Editing a minibinder against a phenylalanine–tRNA ligase domain

The target was the B5 domain of the phenylalanine–tRNA ligase beta subunit from Xylella fastidiosa.

Target sequence: PAPASILLRRTRIARLLGIVIDDAEVERILQALGMQVTTQAEGWRVVAPSRRFDIAIEEDLIEELVRIRGYEHLPT

Starting binder: SLPFLYNVAIKDRVSKIGGKEAKELLKKLHEIVLTYIDYGELYEELIEILEKIEKFVIESGDKNAEEILRYIRGFMRYLRENQ

A model of the two together, with the target as the first chain:
């Protein structure tokens, strides 16, 4: 069976990250990671490369956004 | 929210240490953090899993342990201050 398509919602991104990421930036990051990205009203339908067994749910995609954008500014 | 960012920073680094224990700990962290963010529940469980990951990192002897521990300890500090 093909890898599942995941609905990535703008509202979930904002909820988890506390910020809004521009649509173009979200699309650019996911496409650079090799994902198929289709625009939806709520956000995007995303299919990860079959080799990414670690990407199964919406939150996994949001983790990738954070990893690429960086987290060096976190208080430690 | 800062909890999710801390979660990603920790998982990204601890996953590189690898091993069965790391994978199990990170899976639990993932579930607990999302519940905490979404429902404001499981504060104690979140502290407990972070303490277990801290111990794992210390015992691993990983070359990046100091950096990883700063994120883990920073997250616990944030949680205690924002309870």
């Amino acid at each position: 069976p093909a890898p599942a398509s995941i609905l990535l919602r703008r509202t979930r991104i904002a909820r988890l990250l506390g910020i809004v990421i521009d649509d173009a930036e979200v699309e650019r990051i996911l496409q650079a990671l090799g994902m198929q990205v289709t625009t939806q009203a709520e956000g995007w339908r995303v299919v990860a490369p079959s080799r990414r067994f670690d990407i199964a749910i919406e939150e996994d995609l949001i983790e990738e956004l954070v990893r690429i954008r960086g987290y060096e500014h976190l208080p430690t | 929210s800062l909890p999710f960012l801390y979660n990603v920073a920790i998982k990204d680094r601890v996953s590189k240490i690898g091993g069965k224990e790391a994978k199990e700990l990170l899976k639990k962290l993932h579930e607990i953090v999302l519940t905490y963010i979404d429902y404001g529940e499981l504060y104690e469980e979140l502290i407990e899993i972070l303490e277990k990951i801290e111990k794992f990192v210390i015992e691993s002897g990983d070359k990046n342990a100091e950096e990883i521990l700063r994120y883990i300890r920073g997250f616990m500090r944030y949680l205690r201050e924002n309870q």

All structures and binding effects described here were predicted by computer, not measured at the bench.

The first mutant, carrying the binder edits F4A, K11D, R13M and R77L, was predicted to bind far less avidly than the starting design. It could not be placed reliably on the target. Binder F4, in helix 1, had nestled among target L16, L17, I62, E63 and V66, and binder K11 had formed a salt bridge with target E63. Losing the ring and putting an acid beside that glutamate may both have hurt.

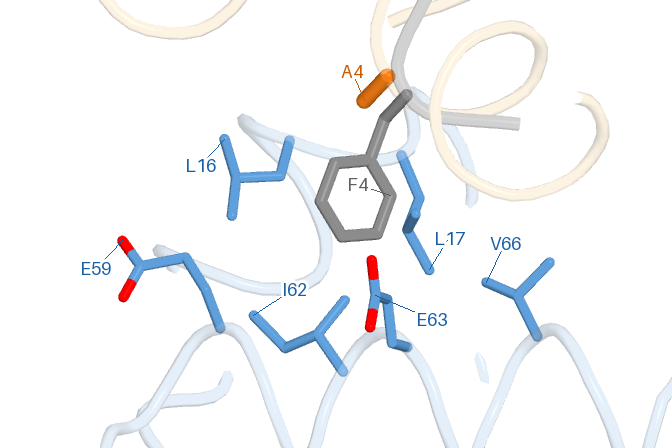
F4A beside target L16, L17, I62, E63 and V66, with the old side chain gray, the new one orange and target residues blue. Only one of the repeated predictions is pictured each time, with dashes for its possible hydrogen bonds; the text goes by what most predictions agree on, which may be fewer bonds.

Next the binder was modified through F4N, L5N, R13I and L34F, and its computed affinity fell steeply. No dependable complex emerged. Binder L5 had rested against target L17 and L74, extending the patch covered by binder F4. Polar asparagines probably suited this largely hydrophobic surface poorly.

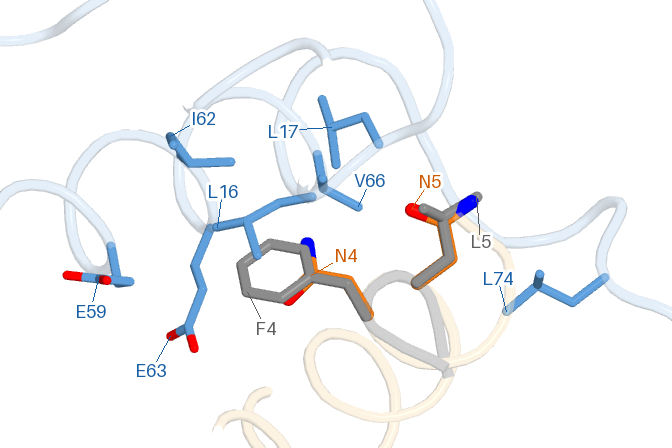
F4N and L5N with target L16, L17, I62, V66 and L74.

F4N alone, compared with the running best (still the starting design), was predicted to reduce affinity greatly. This single edit left the binder without a well-defined position on the target. A small amide presumably could not replace a phenyl ring among target L16, L17, I62 and V66.

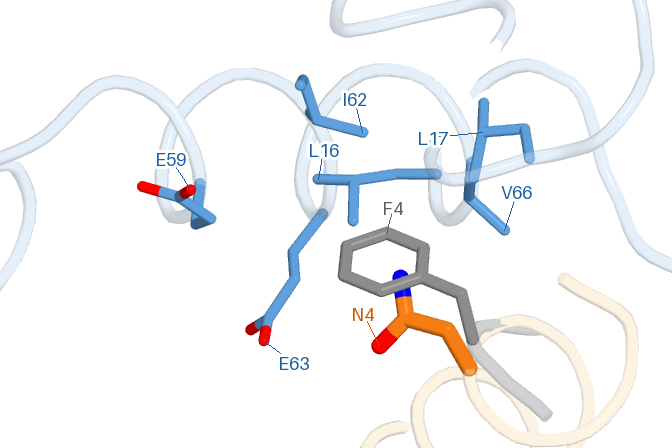
F4N among target L16, L17, I62, E63 and V66.

The G74A mutant was expected to bind more avidly than the running best. In binder helix 4, glycine had only grazed target P75 and T76, whereas alanine settled against T76. The methyl group may have improved the fit and steadied the helix. Elsewhere, binder N7 and H30 gained hydrogen bonds to target E63 and D60, respectively, though binder Y6 and I37 lost some packing. G74A was carried forward.

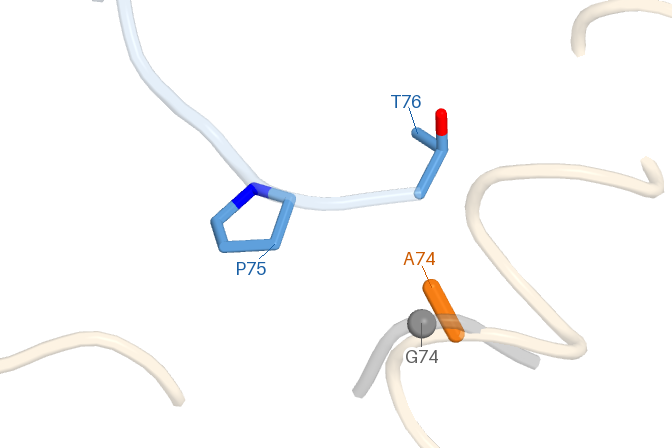
G74A next to target P75 and T76.

With N7Y added, the binder's modelled affinity held about steady. Tyrosine kept the hydrogen bond that asparagine had made to target E63 and also lay against that residue. Losses elsewhere may have offset this, as binder V8 and D12 stopped packing against target R67. The edit was set aside.

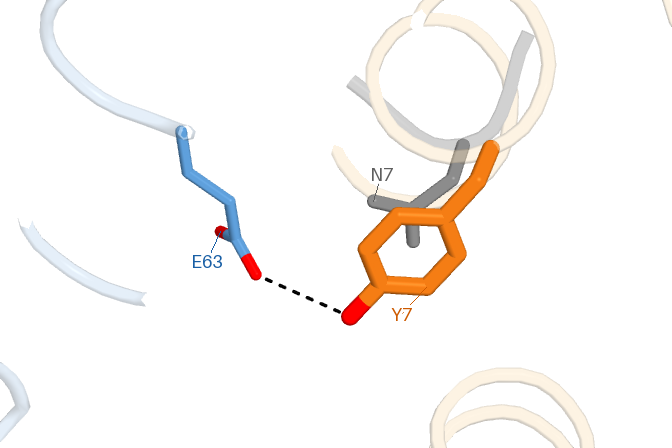
N7Y beside target E63.

L5K, compared with the running best, was predicted to reduce affinity. The leucine had touched target V66 and L74, while lysine retained only L74. A flexible, charged side chain seemed a poorer match for those hydrophobic neighbors, and leucine stayed.

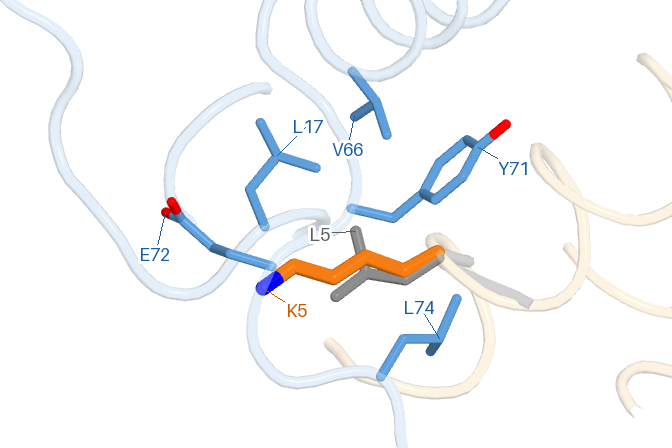
L5K with target L17, V66, Y71, E72 and L74.

The mutant combining F4M, Y6V, N7L and R13M was expected to bind much less avidly than the running best. Its placement was too uncertain to assign contacts. The old binder residues Y6, N7 and R13 had hydrogen-bonded to the target's P75 backbone, E63 and Y71, respectively. Nonpolar replacements were unlikely to keep those bonds, and methionine may have been an inadequate substitute for the ring of binder F4.

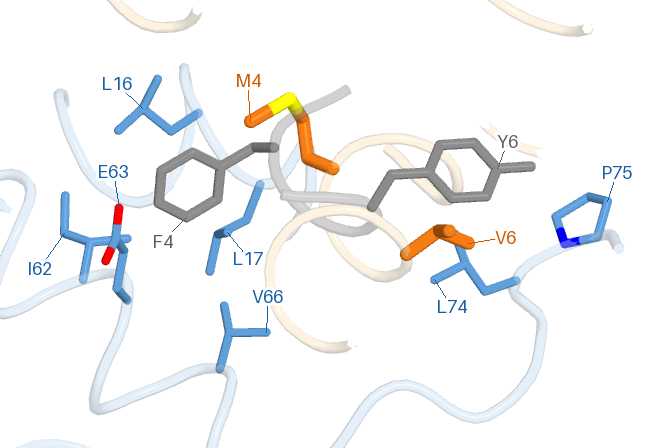
F4M and Y6V laid onto the earlier design's pose, with target L16, L17, I62, V66, L74 and P75.

The binder then received S1K, F4N, R13K and R77N, and its predicted affinity dropped sharply. Of the patch once covered by phenylalanine, binder N4 reached only target L17. Binder K1 kept a backbone hydrogen bond with target L17 but none with L16, binder K13 only brushed target Y71, and binder N77 lost the bond to target T76. Given its effect alone, F4N could have explained much of the drop.

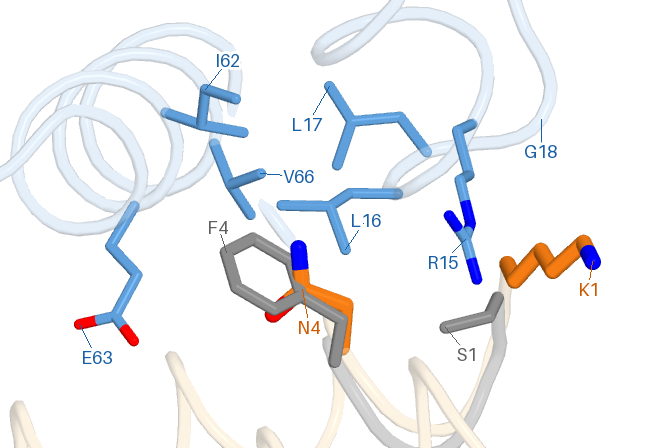
F4N and S1K near target R15, L16, L17, G18, I62 and V66.

Y6M, N7R, A9V and R13V together were predicted to weaken binding severely relative to the running best. No trustworthy arrangement of the two chains was found. Binder A9 had sat against target Y71, where valine may have been too bulky, and the edits at binder positions 6 and 13 removed groups that had hydrogen-bonded to target P75 and Y71. These effects could not be separated.

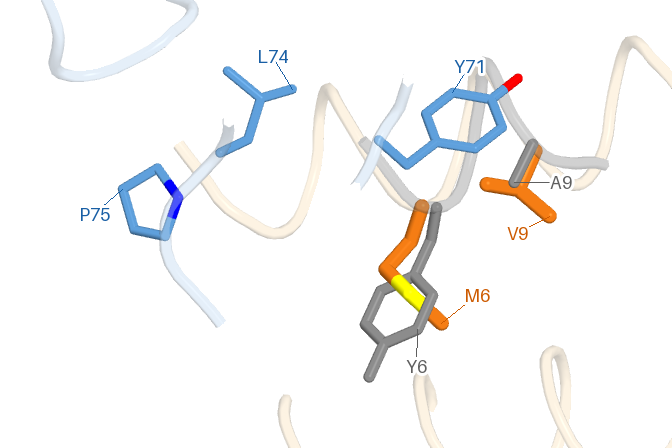
Y6M and A9V with target Y71, L74 and P75.

The mutant with binder edits Y71I and A74S was computed to bind less avidly than the running best. The binder's own Y71, in helix 4, had leaned on target L74 and T76, but isoleucine scarcely reached T76. Serine kept alanine's contact with target T76 and added a hydrogen bond to the backbone of target P75. Losing the aromatic packing may have outweighed that gain.

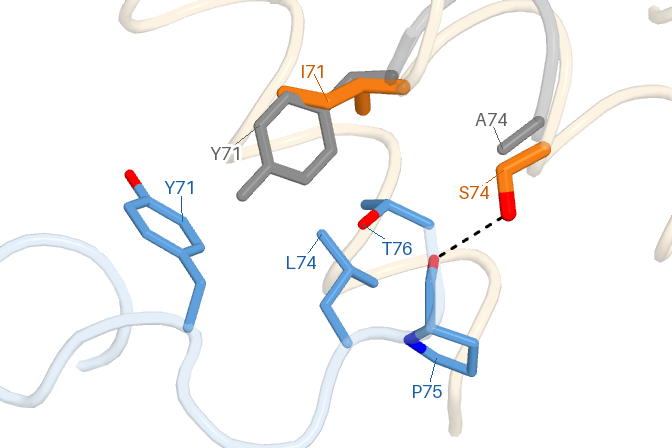
Binder edits A74S and Y71I with target Y71, L74, P75 and T76.

V8A, D12Q, L34F and R77K were introduced together, and modelled affinity fell a long way. Binder V8 had fitted against target E63, V66 and R67, whereas alanine touched target Y71 instead. Binder K77 lost arginine's bond to target T76, and binder H30 lost its bonds to target D60 and E63. New contacts from binder Q12 to target Y71 and binder F34 to target L16 apparently could not compensate.

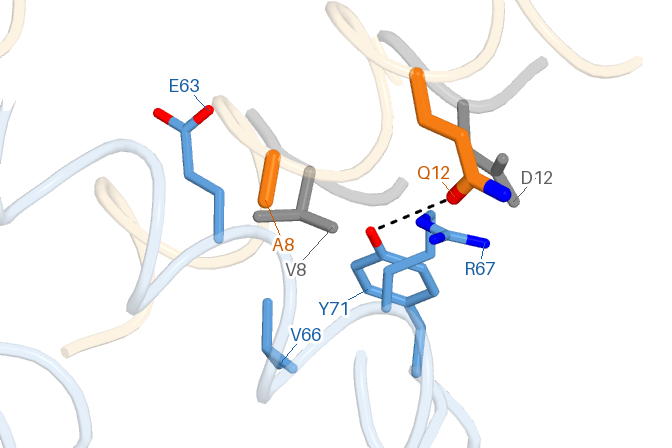
V8A and D12Q facing target E63, V66, R67 and Y71.

F4E, D38M, R70L and R77F, compared with the running best, were predicted to reduce affinity drastically. The bound geometry was unresolved. Glutamate at binder position 4 would have brought a charge into the hydrophobic patch, close to the target's own E63, which was probably costly. D38M also removed the acid that had paired with target R12.

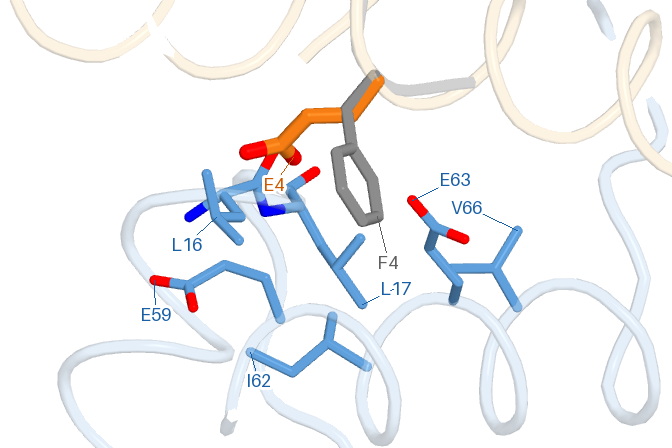
F4E laid onto the earlier design's pose, among target L16, L17, I62, E63 and V66.

The mutant bearing N7Y, K20E, H30R and R70K was expected to bind more avidly than the running best. In helix 2, binder H30 had hydrogen-bonded to target D60 and E63; arginine made salt bridges with both and lay against target I57. Binder Y7 again engaged target E63, binder position 20 still made no lasting contact, and binder K70 had less contact with target T76 than arginine had. N7Y alone had been neutral, so charge pairing by H30R was a plausible, though unisolated, cause. All four edits were carried forward.

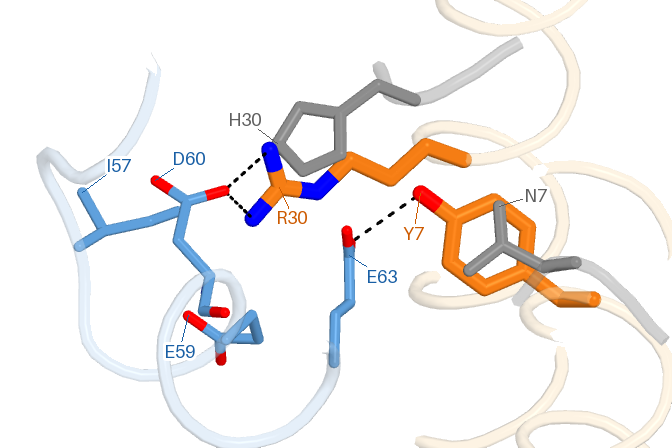
H30R and N7Y with target I57, E59, D60 and E63.

The new running best was modified through Y6I, and its computed affinity fell. Isoleucine still touched target L74 but lacked the hydroxyl for tyrosine's hydrogen bond to the backbone of target P75. This suggested that hydrophobic contact was only part of what the position supplied, and tyrosine stayed.

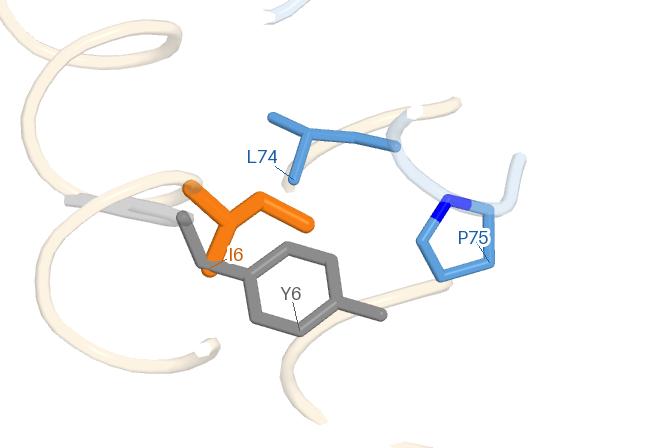
Y6I beside target L74 and P75.

L2K with V8T was predicted to lower affinity relative to the running best. Binder position 2 only skimmed the target before and after. Valine at position 8 had contacted target E63, V66 and Y71, but threonine kept only V66, and binder D12 and R13 lost their hydrogen bonds to target Y71. Since the two side chains are similar in shape, threonine's polarity may have been the problem.

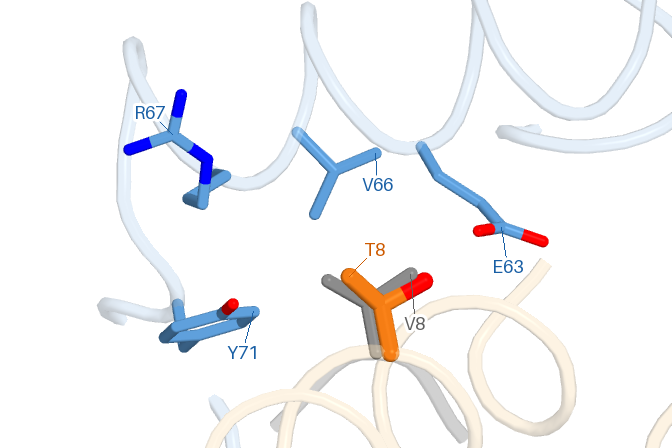
V8T with target E63, V66, R67 and Y71.

The R13K and F75L mutant was predicted to bind more avidly than the running best. Lysine stayed against target Y71 without arginine's hydrogen bond, and binder position 75 made no stable target contact in either form. Binder L5, D12 and K70 gained packing against target V66, Y71 and T76, respectively, while binder A74 loosened from T76. Contacts at the edited positions did not explain the gain. Both edits were carried forward.

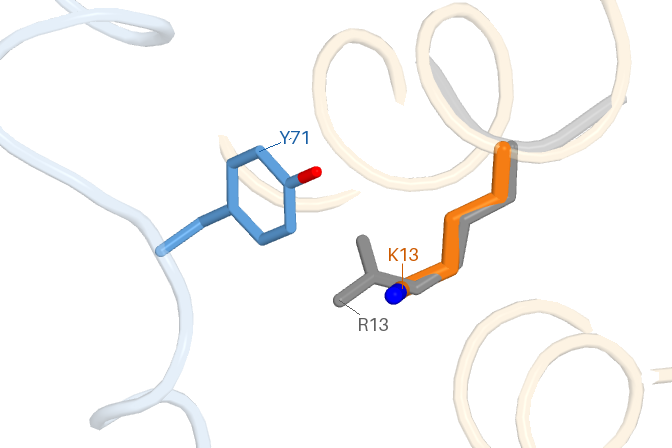
R13K next to target Y71.

The binder was then altered by Y6L, K11R, K13R and A74F, and its expected affinity fell sharply. Binder L6 lost the hydrogen bond to target P75, although binder F74 now pressed against that proline. Binder R11 kept the salt bridge to target E63 but came close to target R67, a possible source of repulsion. Binder D12 lost its hold on target Y71, which binder R13 hardly reached.

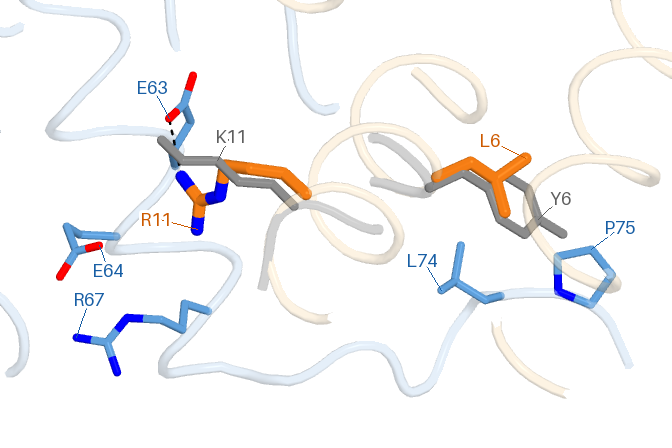
K11R and Y6L with target E63, E64, R67, L74 and P75.

F4H and R77E, compared with the running best, were predicted to reduce affinity greatly. Histidine retained target L16 and L17 but lost I62, E63 and V66, suggesting that a smaller, more polar ring could not span the patch. Glutamate could not donate arginine's hydrogen bond to the backbone of target T76, and binder R30 lost its salt bridge to target E63.

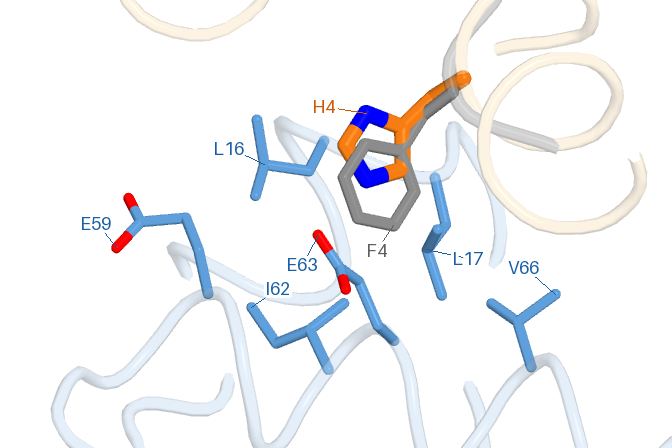
F4H among target L16, L17, I62, E63 and V66.

The mutant with L5M, V8R, A9D and K11L was computed to bind far less avidly than the running best. It yielded no credible bound structure. Charged side chains had replaced the compact binder V8 and A9, probably disrupting their fit against target V66, R67 and Y71, and K11L removed the charge that had paired with target E63. None of these edits was kept.

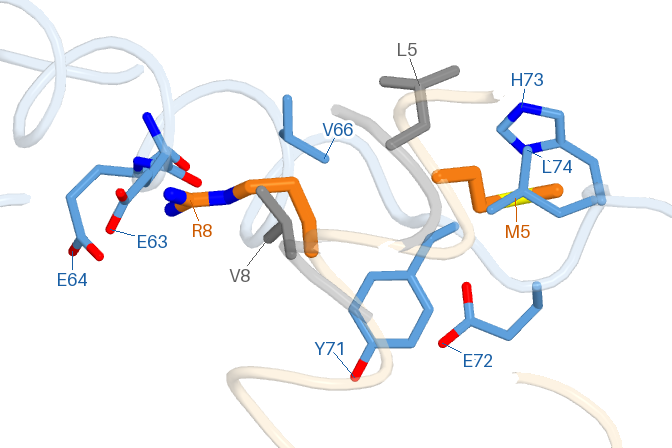
V8R and L5M laid onto the earlier design's pose, with target E63, V66, Y71 and L74.

The best design overall carried N7Y, R13K, K20E, H30R, R70K, G74A and F75L. It was predicted to bind far better than the starting design, with a confidently modelled interface.

Final binder: SLPFLYYVAIKDKVSKIGGEEAKELLKKLREIVLTYIDYGELYEELIEILEKIEKFVIESGDKNAEEILKYIRALMRYLRENQ

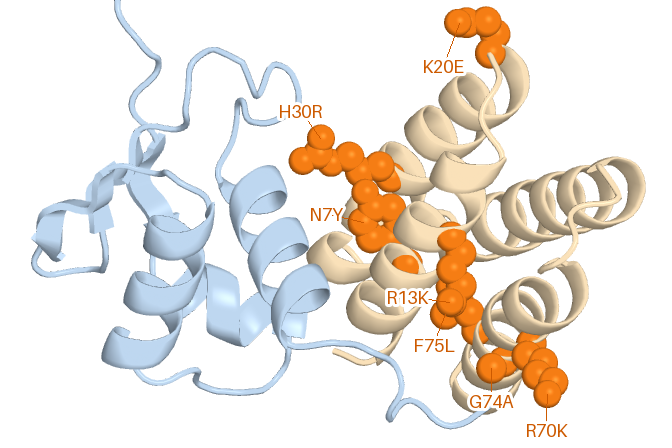
The whole final complex, with the target pale blue, the binder pale orange and side chains that differ from the start as orange spheres.

The predictions favored a binder built around a hydrophobic face on helix 1. Phenylalanine at position 4 covered target L16, L17, I62 and V66, and every mutant replacing it fared far worse, although only F4N was tried alone. Around it they favored leucine at 5 against target V66 and L74, tyrosine at 6 to reach the backbone of target P75 and, on evidence from combined edits, compact nonpolar residues at 8 and 9.

They also favored complementary charges: binder R30 against target D60 and E63, binder K11 against target E63, and binder D38 against target R12 and R15. In helix 4, alanine was preferred to glycine at 74, and binder Y71 and R77 held the target's tail through packing and a backbone hydrogen bond. The changes to avoid, by these predictions, were polar or charged residues at binder positions 4, 5 and 8, loss of the tyrosine at 6 and, less certainly, loss of the ring at 71 or the arginine at 77.